The target was a ubiquitin-like domain-containing protein from Chenopodium quinoa.

Target sequence (residues cited without a prefix): MDGSSSKSTKKKGSAQGESEKKMKITVMKENTKNISYNIKRDFALERLMFDYCQNLGVDYKGFKFTYLGKQISDFDTPNLLQMEDEDVIDCWADQIGGH

Starting antibody Fv (heavy chain H: and light chain L:, each numbered sequentially): VH: EVQLVESGGGLIQPGGSLRLSCVVSGFTVSSYSMSWIRQAPGKGLEWVSVIRLSGSPSYADSVKGRFTISRDSSQNTLYLQMNSLRAEDTAVYYCARWDNWFDAWGQGTLVTVSS VL: DIQMTQSPSPLSASVGDRVTITCQASQDFGGPVNWYQQKPGKAPKLLIHDTDELAAGVPSRFSGSGSGTDFTFTISSLQPEDIATYYCQQYYGAVFTFGGGTKVEIK

Predicted complex (target, then binder):
């Protein structure tokens, strides 16, 4: 429904000091509107990925998320993946048959 | 109001099994990663297990292969199945909600493993 | 595995003293540290999350700071109700680790 849950807080760069604590990440899925999230660089991406699926009304377990072609694990953080501000995460439906 | 209530603790002999339950209210158990954390008498906190939003479980090395974390959204309950219990598993077991920190805790249930 | 070394333990101080507890991670995992208070016979309670952010309703005499492997927790003016054991906590990957705890006592 909405990726707007509690996004009234800080945006990219707005309240950051000099550190890169928060960043903007956009989730893209074929034939679906893009949704952007502000997330702390050391937070697990699982909340972002789960909230994206909830926004679409779909089951999180049926989807995979990739960054630069590699699947994102539940415990991965933007820092662990060395993500940069404005980076993109791709969302894919799981497919039977090896693709 | 967020609440977590553990139950199922008790006295068991080494090698025995117990299942702990944690009934939650004020949120849906599958909408947060959920964890078990234990504290042996007079000792510090020790993480035991987490079940993540995906349903994927993780365990401390000390309990791998013996303990199983699970949840049941229809009953809004988190479980810990403990098998092959040892004396060193004696502790108060806490249920906790995790979203980058443990922001809500139950009161704990005591498990005593003794001959 | 993450190892968290917490000091001092125990700690004795007078009412009104500034109390500082340190927590050192075995490696720089790039993650924040959380701090919990546990009073005797009670469940732990979150005080500081994300290294330096107060949880809701936590008095401003509590604070946290740090980065890399070195983190600190401070009570600016110790009160009688602050007698408790304090734990730091960090996670990396699928593993969560607590420090050994610091029991704070009044002299």
């Amino acid at each position: 429904m909405d990726g707007s849950s509690s996004k009234s807080t800080k945006k990219k760069g707005s309240a950051q000091g000099e550190s890169e604590k928060k960043m903007k990440i956009t989730v893209m899925k074929e034939n679906t509107k893009n949704i952007s999230y502000n997330i702390k660089r050391d937070f697990a991406l699982e909340r972002l990925m789960f909230d994206y699926c909830q926004n679409l009304g779909v089951d999180y377990k049926g989807f995979k998320f990739t960054y630069l072609g590699k699947q994102i694990s539940d415990f991965d953080t933007p820092n662990l993946l060395q993500m940069e501000d404005e980076d993109v995460i791709d969302c894919w439906a799981d497919q039977i048959g090896g693709h | 109001e967020v609440q977590l209530v553990e139950s199922g603790g008790g006295l068991i002999q080494p090698g025995g099994s117990l299942r702990l339950s944690c009934v939650v209210s004020g949120f849906t158990v599958s909408s947060y990663s959920m964890s078990w954390i234990r504290q042996a008498p007079g000792k510090g906190l020790e993480w035991v297990s987490v079940i993540r939003l995906s349903g994927s479980p993780s365990y401390a090395d000390s309990v791998k292969g013996r303990f199983t974390i699970s949840r049941d959204s229809s009953q809004n309950t988190l479980y810990l199945q403990m098998n092959s219990l040892r004396a060193e598993d004696t502790a108060v077991y806490y249920c906790a909600r995790w979203d980058n920190w443990f922001d809500a805790w139950g009161q704990g249930t005591l498990v005593t493993v003794s001959s | 595995d993450i190892q968290m070394t917490q000091s001092p333990s125990p700690l004795s101080a007078s009412v009104g003293d500034r109390v500082t507890i340190t927590c050192q991670a075995s490696q720089d995992f790039g993650g924040p540290v959380n701090w919990y208070q546990q009073k005797p016979g009670k469940a732990p309670k979150l005080l500081i999350h994300d290294t330096d952010e107060l949880a809701a309703g936590v008095p401003s005499r509590f604070s946290g700071s740090g980065s890399g492997t070195d983190f600190t927790f401070t009570i600016s003016s110790l009160q009688p109700e602050d007698i408790a054991t304090y734990y730091c906590q960090q996670y990396y990957g699928a593993v969560f680790t607590f420090g050994g705890g610091t029991k704070v006592e009044i002299k």

All structures and changes in binding were predicted by computation, and none was checked by measurement.

## Round 1: H:N100D

The predicted change in binding for H:N100D was a large decrease. In CDR-H3, H:Asn100 had rested against Phe43 and hydrogen-bonded to the Ala44 backbone, whereas the variant could not be placed reliably. Aspartate keeps the shape but trades a hydrogen-bond donor for a charge, which probably suited this target loop poorly.

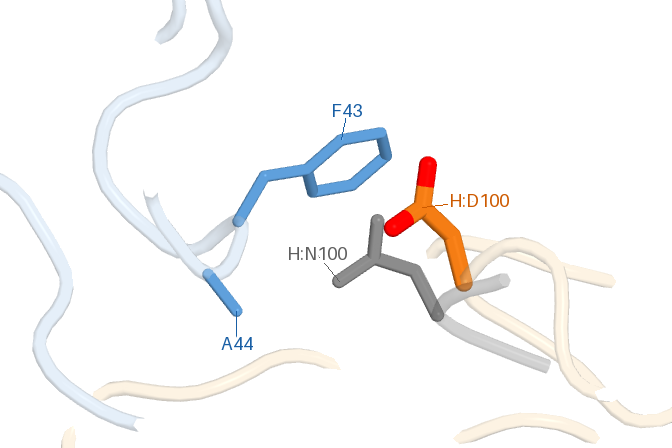
H:N100D overlaid on the parent's pose, with the old side chain gray, the new one orange, and target residues Phe43 and Ala44 blue. These views use one predicted model apiece and draw its polar contacts as dashes; the text follows the consensus of the predictions, so the two can differ.

## Round 2: H:S58H

With H:S58H, predicted binding was better. H:Ser58 in CDR-H2 had made no lasting contact, but the longer, aromatic histidine hydrogen-bonded to Asp74 and lay against Phe75. This apparently outweighed the loss of packing between H:Arg52 and Phe75 and between H:Ser54 and Tyr60. The variant became the parent.

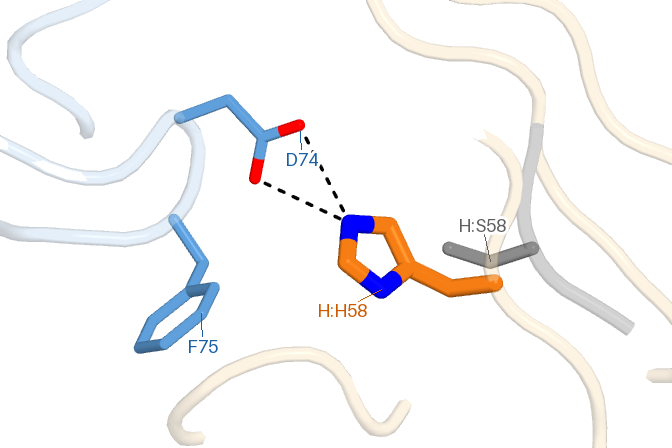
H:S58H beside Asp74 and Phe75.

## Round 3: H:R52K + L:Y91H

The complex bearing H:R52K + L:Y91H was modelled as far looser than the parent's. H:Arg52 had formed a salt bridge with Glu46 and a hydrogen bond to the Asp74 backbone, while L:Tyr91 in CDR-L3 had bonded to the Phe75 backbone. No dependable pose remained. The shorter replacements may have missed these partners, though neither could be blamed alone.

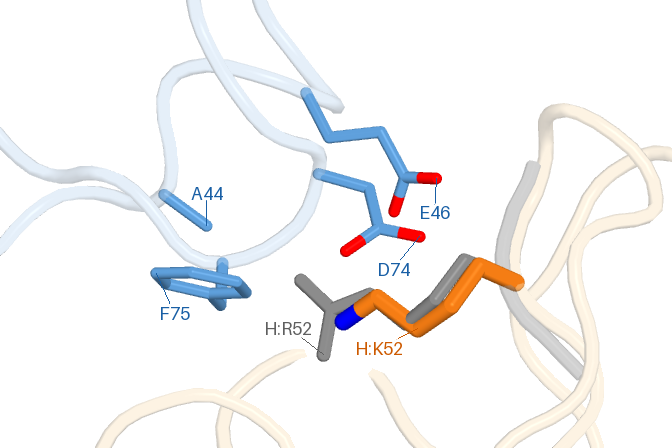
H:R52K with Ala44, Glu46, Asp74 and Phe75.

## Round 4: H:S56H + L:Y92L

The H:S56H + L:Y92L pair was judged inconsequential for predicted binding and was not kept. Histidine, like serine, only grazed Asp74. Leucine gave up the contact of L:Tyr92 with Leu80, and H:Ser54 lost its hydrogen bond to Asp74, suggesting that neither interaction was essential.

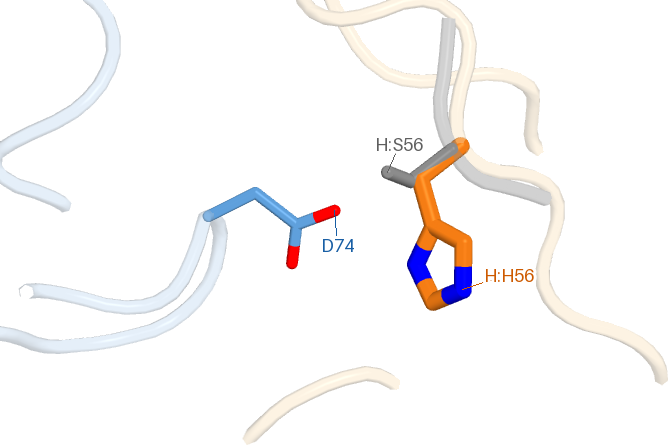
H:S56H near Asp74.

## Round 5: H:Y32V

Between H:Y32V and the parent, the predicted advantage lay heavily with the parent. H:Tyr32 in CDR-H1 had merely brushed Arg47, too little to explain why the variant lacked a credible pose. The ring may have supported the antibody's own loops.

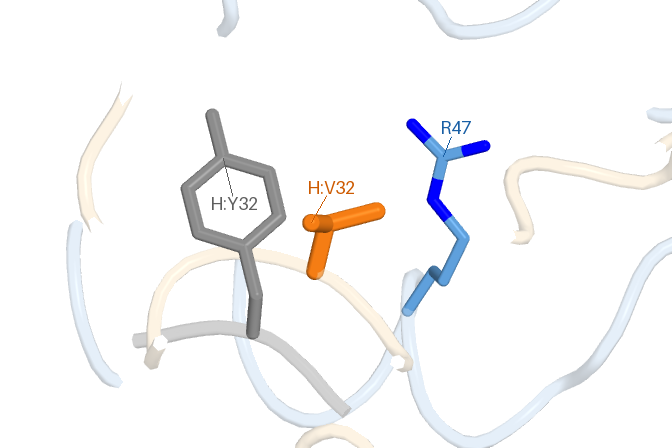
H:Y32V near Arg47.

## Round 6: L:D50N

L:D50N brought a decrease in computed binding. In CDR-L2, L:Asp50 had formed a salt bridge with Lys40 on a target strand, despite lying near the acidic Glu20 and Asp42. Neutral asparagine leaned on Phe43 instead, and the bond from H:Ser54 to Asp74 disappeared. The ion pair seemed worth more than relief from repulsion.

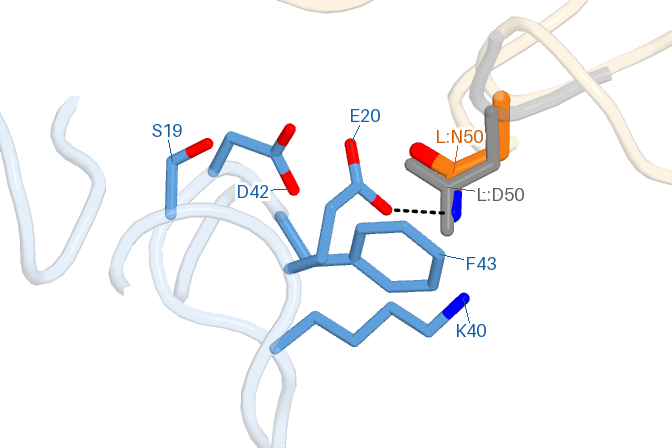
L:D50N among Glu20, Lys40, Asp42 and Phe43.

## Round 7: H:R52E + H:D99P

Under H:R52E + H:D99P, modelled binding was worse. Glutamate gave up the salt bridge to Glu46 and set a like charge beside Asp74, while proline in CDR-H3 forfeited the bridge to Arg47. The pose shifted, adding packing around Phe75 but breaking the hydrogen bond from H:His58 to Asp74. Poorer charge matching at either position could have been responsible.

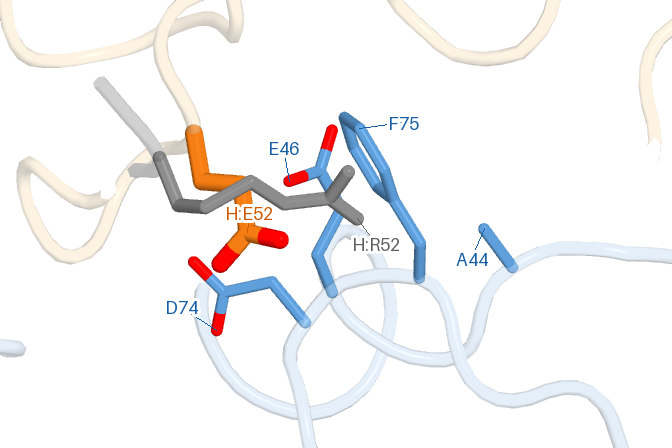
H:R52E with Ala44, Glu46, Asp74 and Phe75.

## Round 8: H:R52H + H:N100V

H:R52H + H:N100V was expected to give a much looser complex than the parent. No convincing pose emerged. Histidine, shorter and mostly neutral, was unlikely to replace arginine opposite Glu46, and the valine side chain could not hydrogen-bond to Ala44. Their effects were not separated.

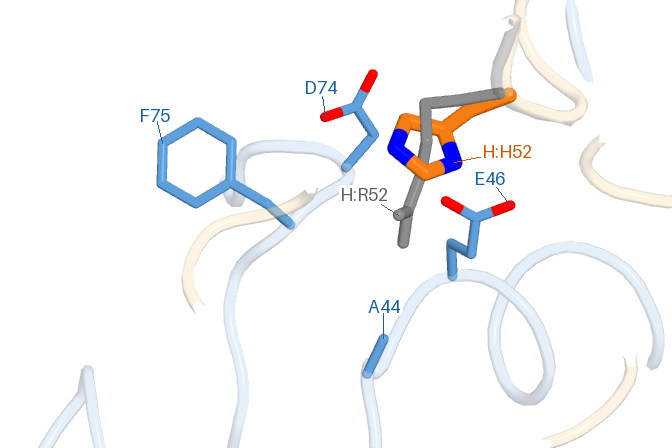
H:R52H overlaid on the parent's pose, with Ala44, Glu46, Asp74 and Phe75.

## Round 9: H:S31E + L:A94I

The computed verdict on H:S31E + L:A94I was detrimental. H:Glu31 in CDR-H1 kept the hydrogen bond from its backbone to Arg47, and L:Ile94 in CDR-L3 touched Phe75 as alanine had. The larger side chains found no new partners, and the contacts left the decline unexplained.

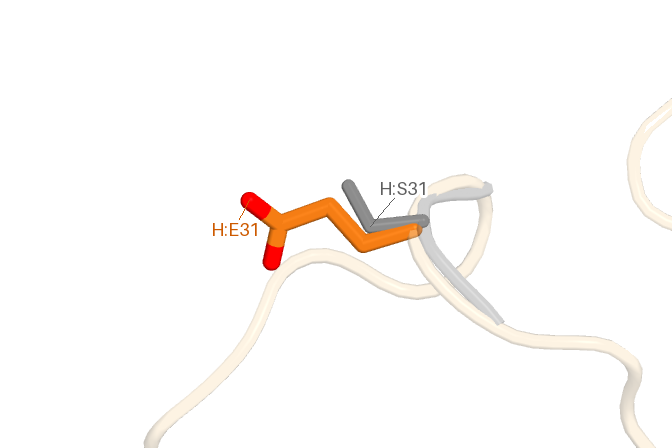
H:S31E, with the parent overlaid on the variant's pose.

## Round 10: L:G93L

Against L:G93L, the parent held the advantage in predicted binding. L:Gly93 had scarcely reached Phe75 and Leu80, and leucine packed against both, so the contacts alone did not account for the result. CDR-L3 may have needed the backbone freedom of glycine.

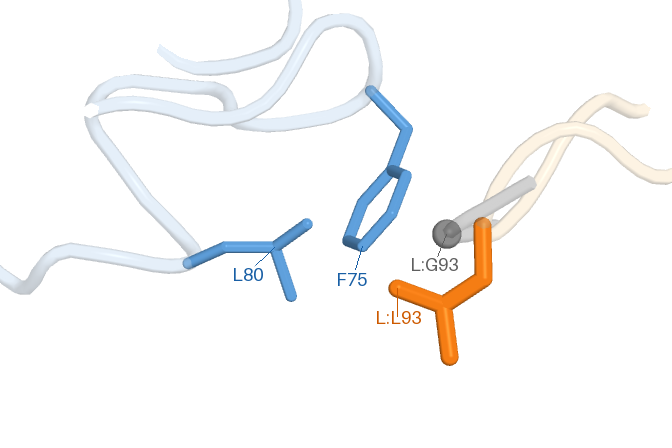
L:G93L beside Phe75 and Leu80.

## Round 11: H:N100G

For H:N100G, predicted binding fell sharply. Glycine removed the side chain that had met Phe43 and the Ala44 backbone, and the pose became uncertain. Because no charge was introduced, the result pointed to a need for asparagine itself, although added loop flexibility may have contributed.

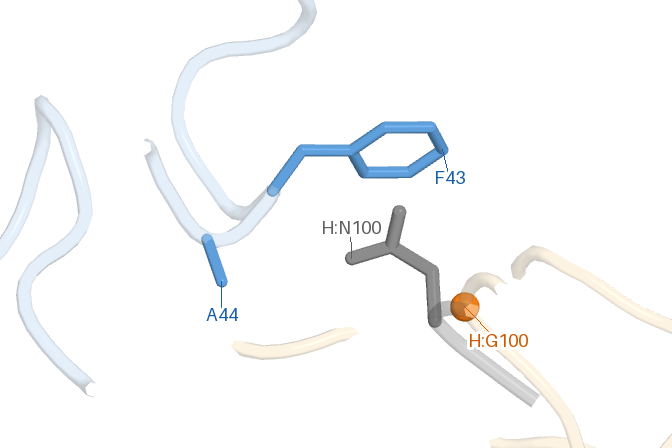
H:N100G overlaid on the parent's pose, with Phe43 and Ala44.

## Round 12: H:D99G

With H:D99G, computed binding was far worse. The salt bridge from H:Asp99 to the helical Arg47 could no longer form, and no reliable pose was found. The round 7 variant had also lacked this bridge yet suffered less, so a more mobile CDR-H3 may have added to the cost.

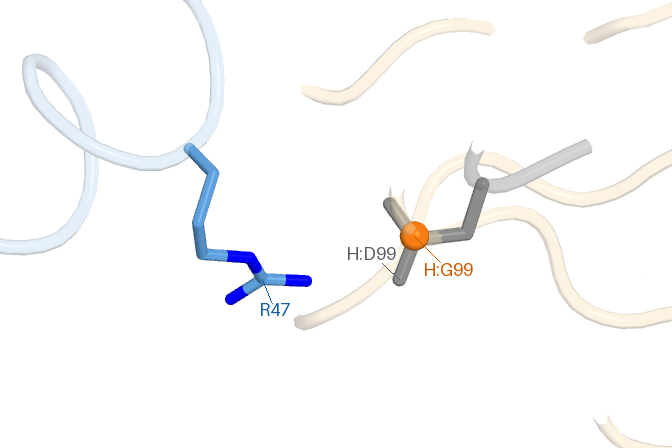
H:D99G near Arg47.

## Round 13: H:N100D

H:N100D, now tried alongside H:His58, gave a complex predicted to be far looser than the parent's. As in round 1, the binder could not be placed with confidence. The added grip on Asp74 and Phe75 apparently could not compensate for disturbing the contacts at Phe43 and Ala44.

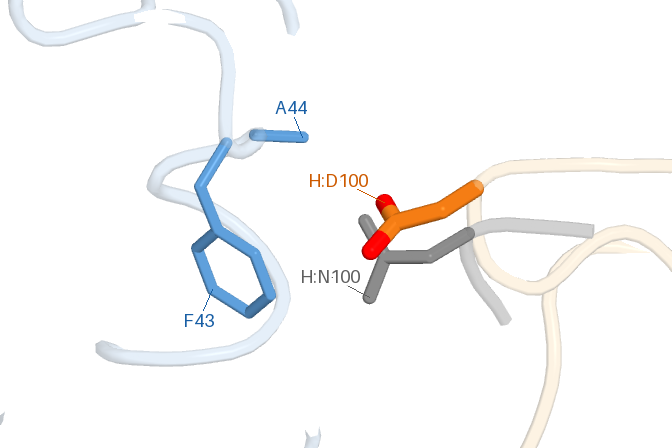
H:N100D with Phe43 and Ala44.

## Round 14: L:P32K

L:P32K was rated detrimental to modelled binding. L:Pro32 in CDR-L1 had sat against Asp42, whereas lysine formed a salt bridge with Glu20. Elsewhere, H:His58 gained packing on Asp74, but H:Leu53 left Tyr60 and H:Ser54 lost its bond to Asp74. The new ion pair seemingly did not repay the lost contacts or proline's rigidity.

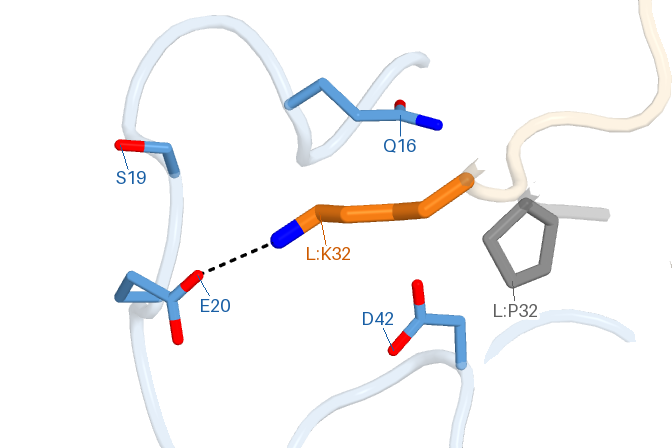
L:P32K among Gln16, Ser19, Glu20 and Asp42.

## Round 15: L:T51P

Compared with the parent, L:T51P had the advantage in predicted binding, and it was carried forward. L:Thr51 had only skimmed Glu20, and proline made no persistent contact, although H:Arg52 regained its packing on Phe75. The benefit was presumably indirect, perhaps from stiffening CDR-L2 next to L:Asp50.

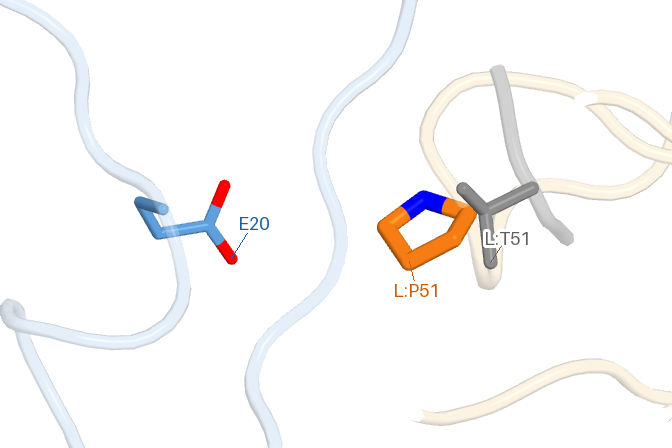
L:T51P near Glu20.

## Round 16: H:N100L + L:Y91H

The computed change for H:N100L + L:Y91H was a steep decrease in binding. In the parent, both residues had touched Ala44, with H:Asn100 bonding to its backbone and L:Tyr91 to that of Phe75. The variant had no trustworthy pose. Leucine lacks the amide and histidine lacks tyrosine's reach, so either could have done the damage.

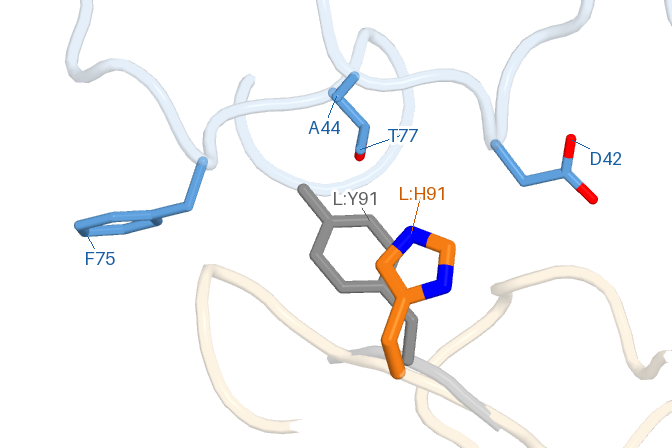
L:Y91H overlaid on the parent's pose, with Asp42, Ala44, Phe75 and Thr77.

## Round 17: H:R52S + L:Y91F

Under H:R52S + L:Y91F, predicted binding was better, and both substitutions were kept. H:Ser52 gave up the Glu46 salt bridge but hydrogen-bonded to Asp74 and stayed against Phe75. L:Phe91, lacking the hydroxyl that had bonded to the Phe75 backbone, nestled against Ala44, Phe75 and Thr77. H:Ser56 gained a bond to Asp74 and H:Trp98 reached Phe75, while L:Glu53 lost its salt bridge to Lys40. A closer fit around the Asp74–Phe75 loop probably outweighed the losses, though neither substitution could be credited alone.

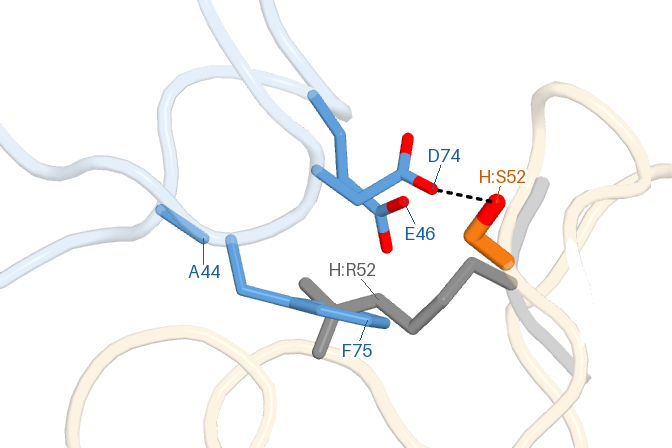
H:R52S with Ala44, Glu46, Asp74 and Phe75.

## What the predictions favored

The best design combined H:S58H + L:T51P + H:R52S + L:Y91F and was predicted to bind far better than the starting antibody, with a confidently modelled interface.

Final sequence: VH: EVQLVESGGGLIQPGGSLRLSCVVSGFTVSSYSMSWIRQAPGKGLEWVSVISLSGSPHYADSVKGRFTISRDSSQNTLYLQMNSLRAEDTAVYYCARWDNWFDAWGQGTLVTVSS VL: DIQMTQSPSPLSASVGDRVTITCQASQDFGGPVNWYQQKPGKAPKLLIHDPDELAAGVPSRFSGSGSGTDFTFTISSLQPEDIATYYCQQFYGAVFTFGGGTKVEIK

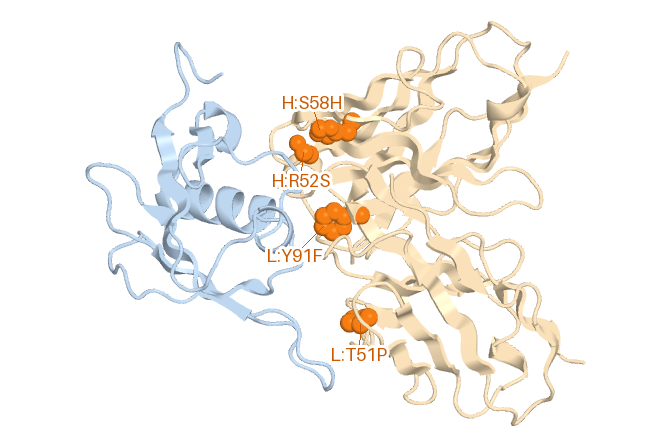
The final complex, with the target pale blue, the binder pale orange and the substituted side chains as orange spheres.

The predictions favored neutral hydrogen-bonding side chains around Asp74, supplied by H:Ser52, H:Ser54, H:Ser56 and H:His58. Around Phe75 they favored a largely aromatic and nonpolar enclosure of H:Val50, H:His58, H:Trp98, L:Phe91, L:Ala94 and L:Phe96. On the helical surface, H:Leu53 lay against Glu46, Arg47, Phe50 and Tyr60, and H:Ser33 bonded to Glu46, though neither was varied.

They also favored keeping the amide of H:Asn100 at Phe43 and Ala44, and the acids H:Asp99 and L:Asp50 opposite Arg47 and Lys40. The salt bridge to Glu46 was dispensable, at least when H:Ser52 came with L:Phe91. H:Tyr32, L:Pro32, L:Pro51 and L:Gly93 were preferred to the alternatives tried, possibly for loop shape. The changes to avoid were any replacement of H:Asn100, removal of those two acids, added bulk at L:Gly93 and, less certainly, histidine in place of L:Phe91 or an acid beside Asp74.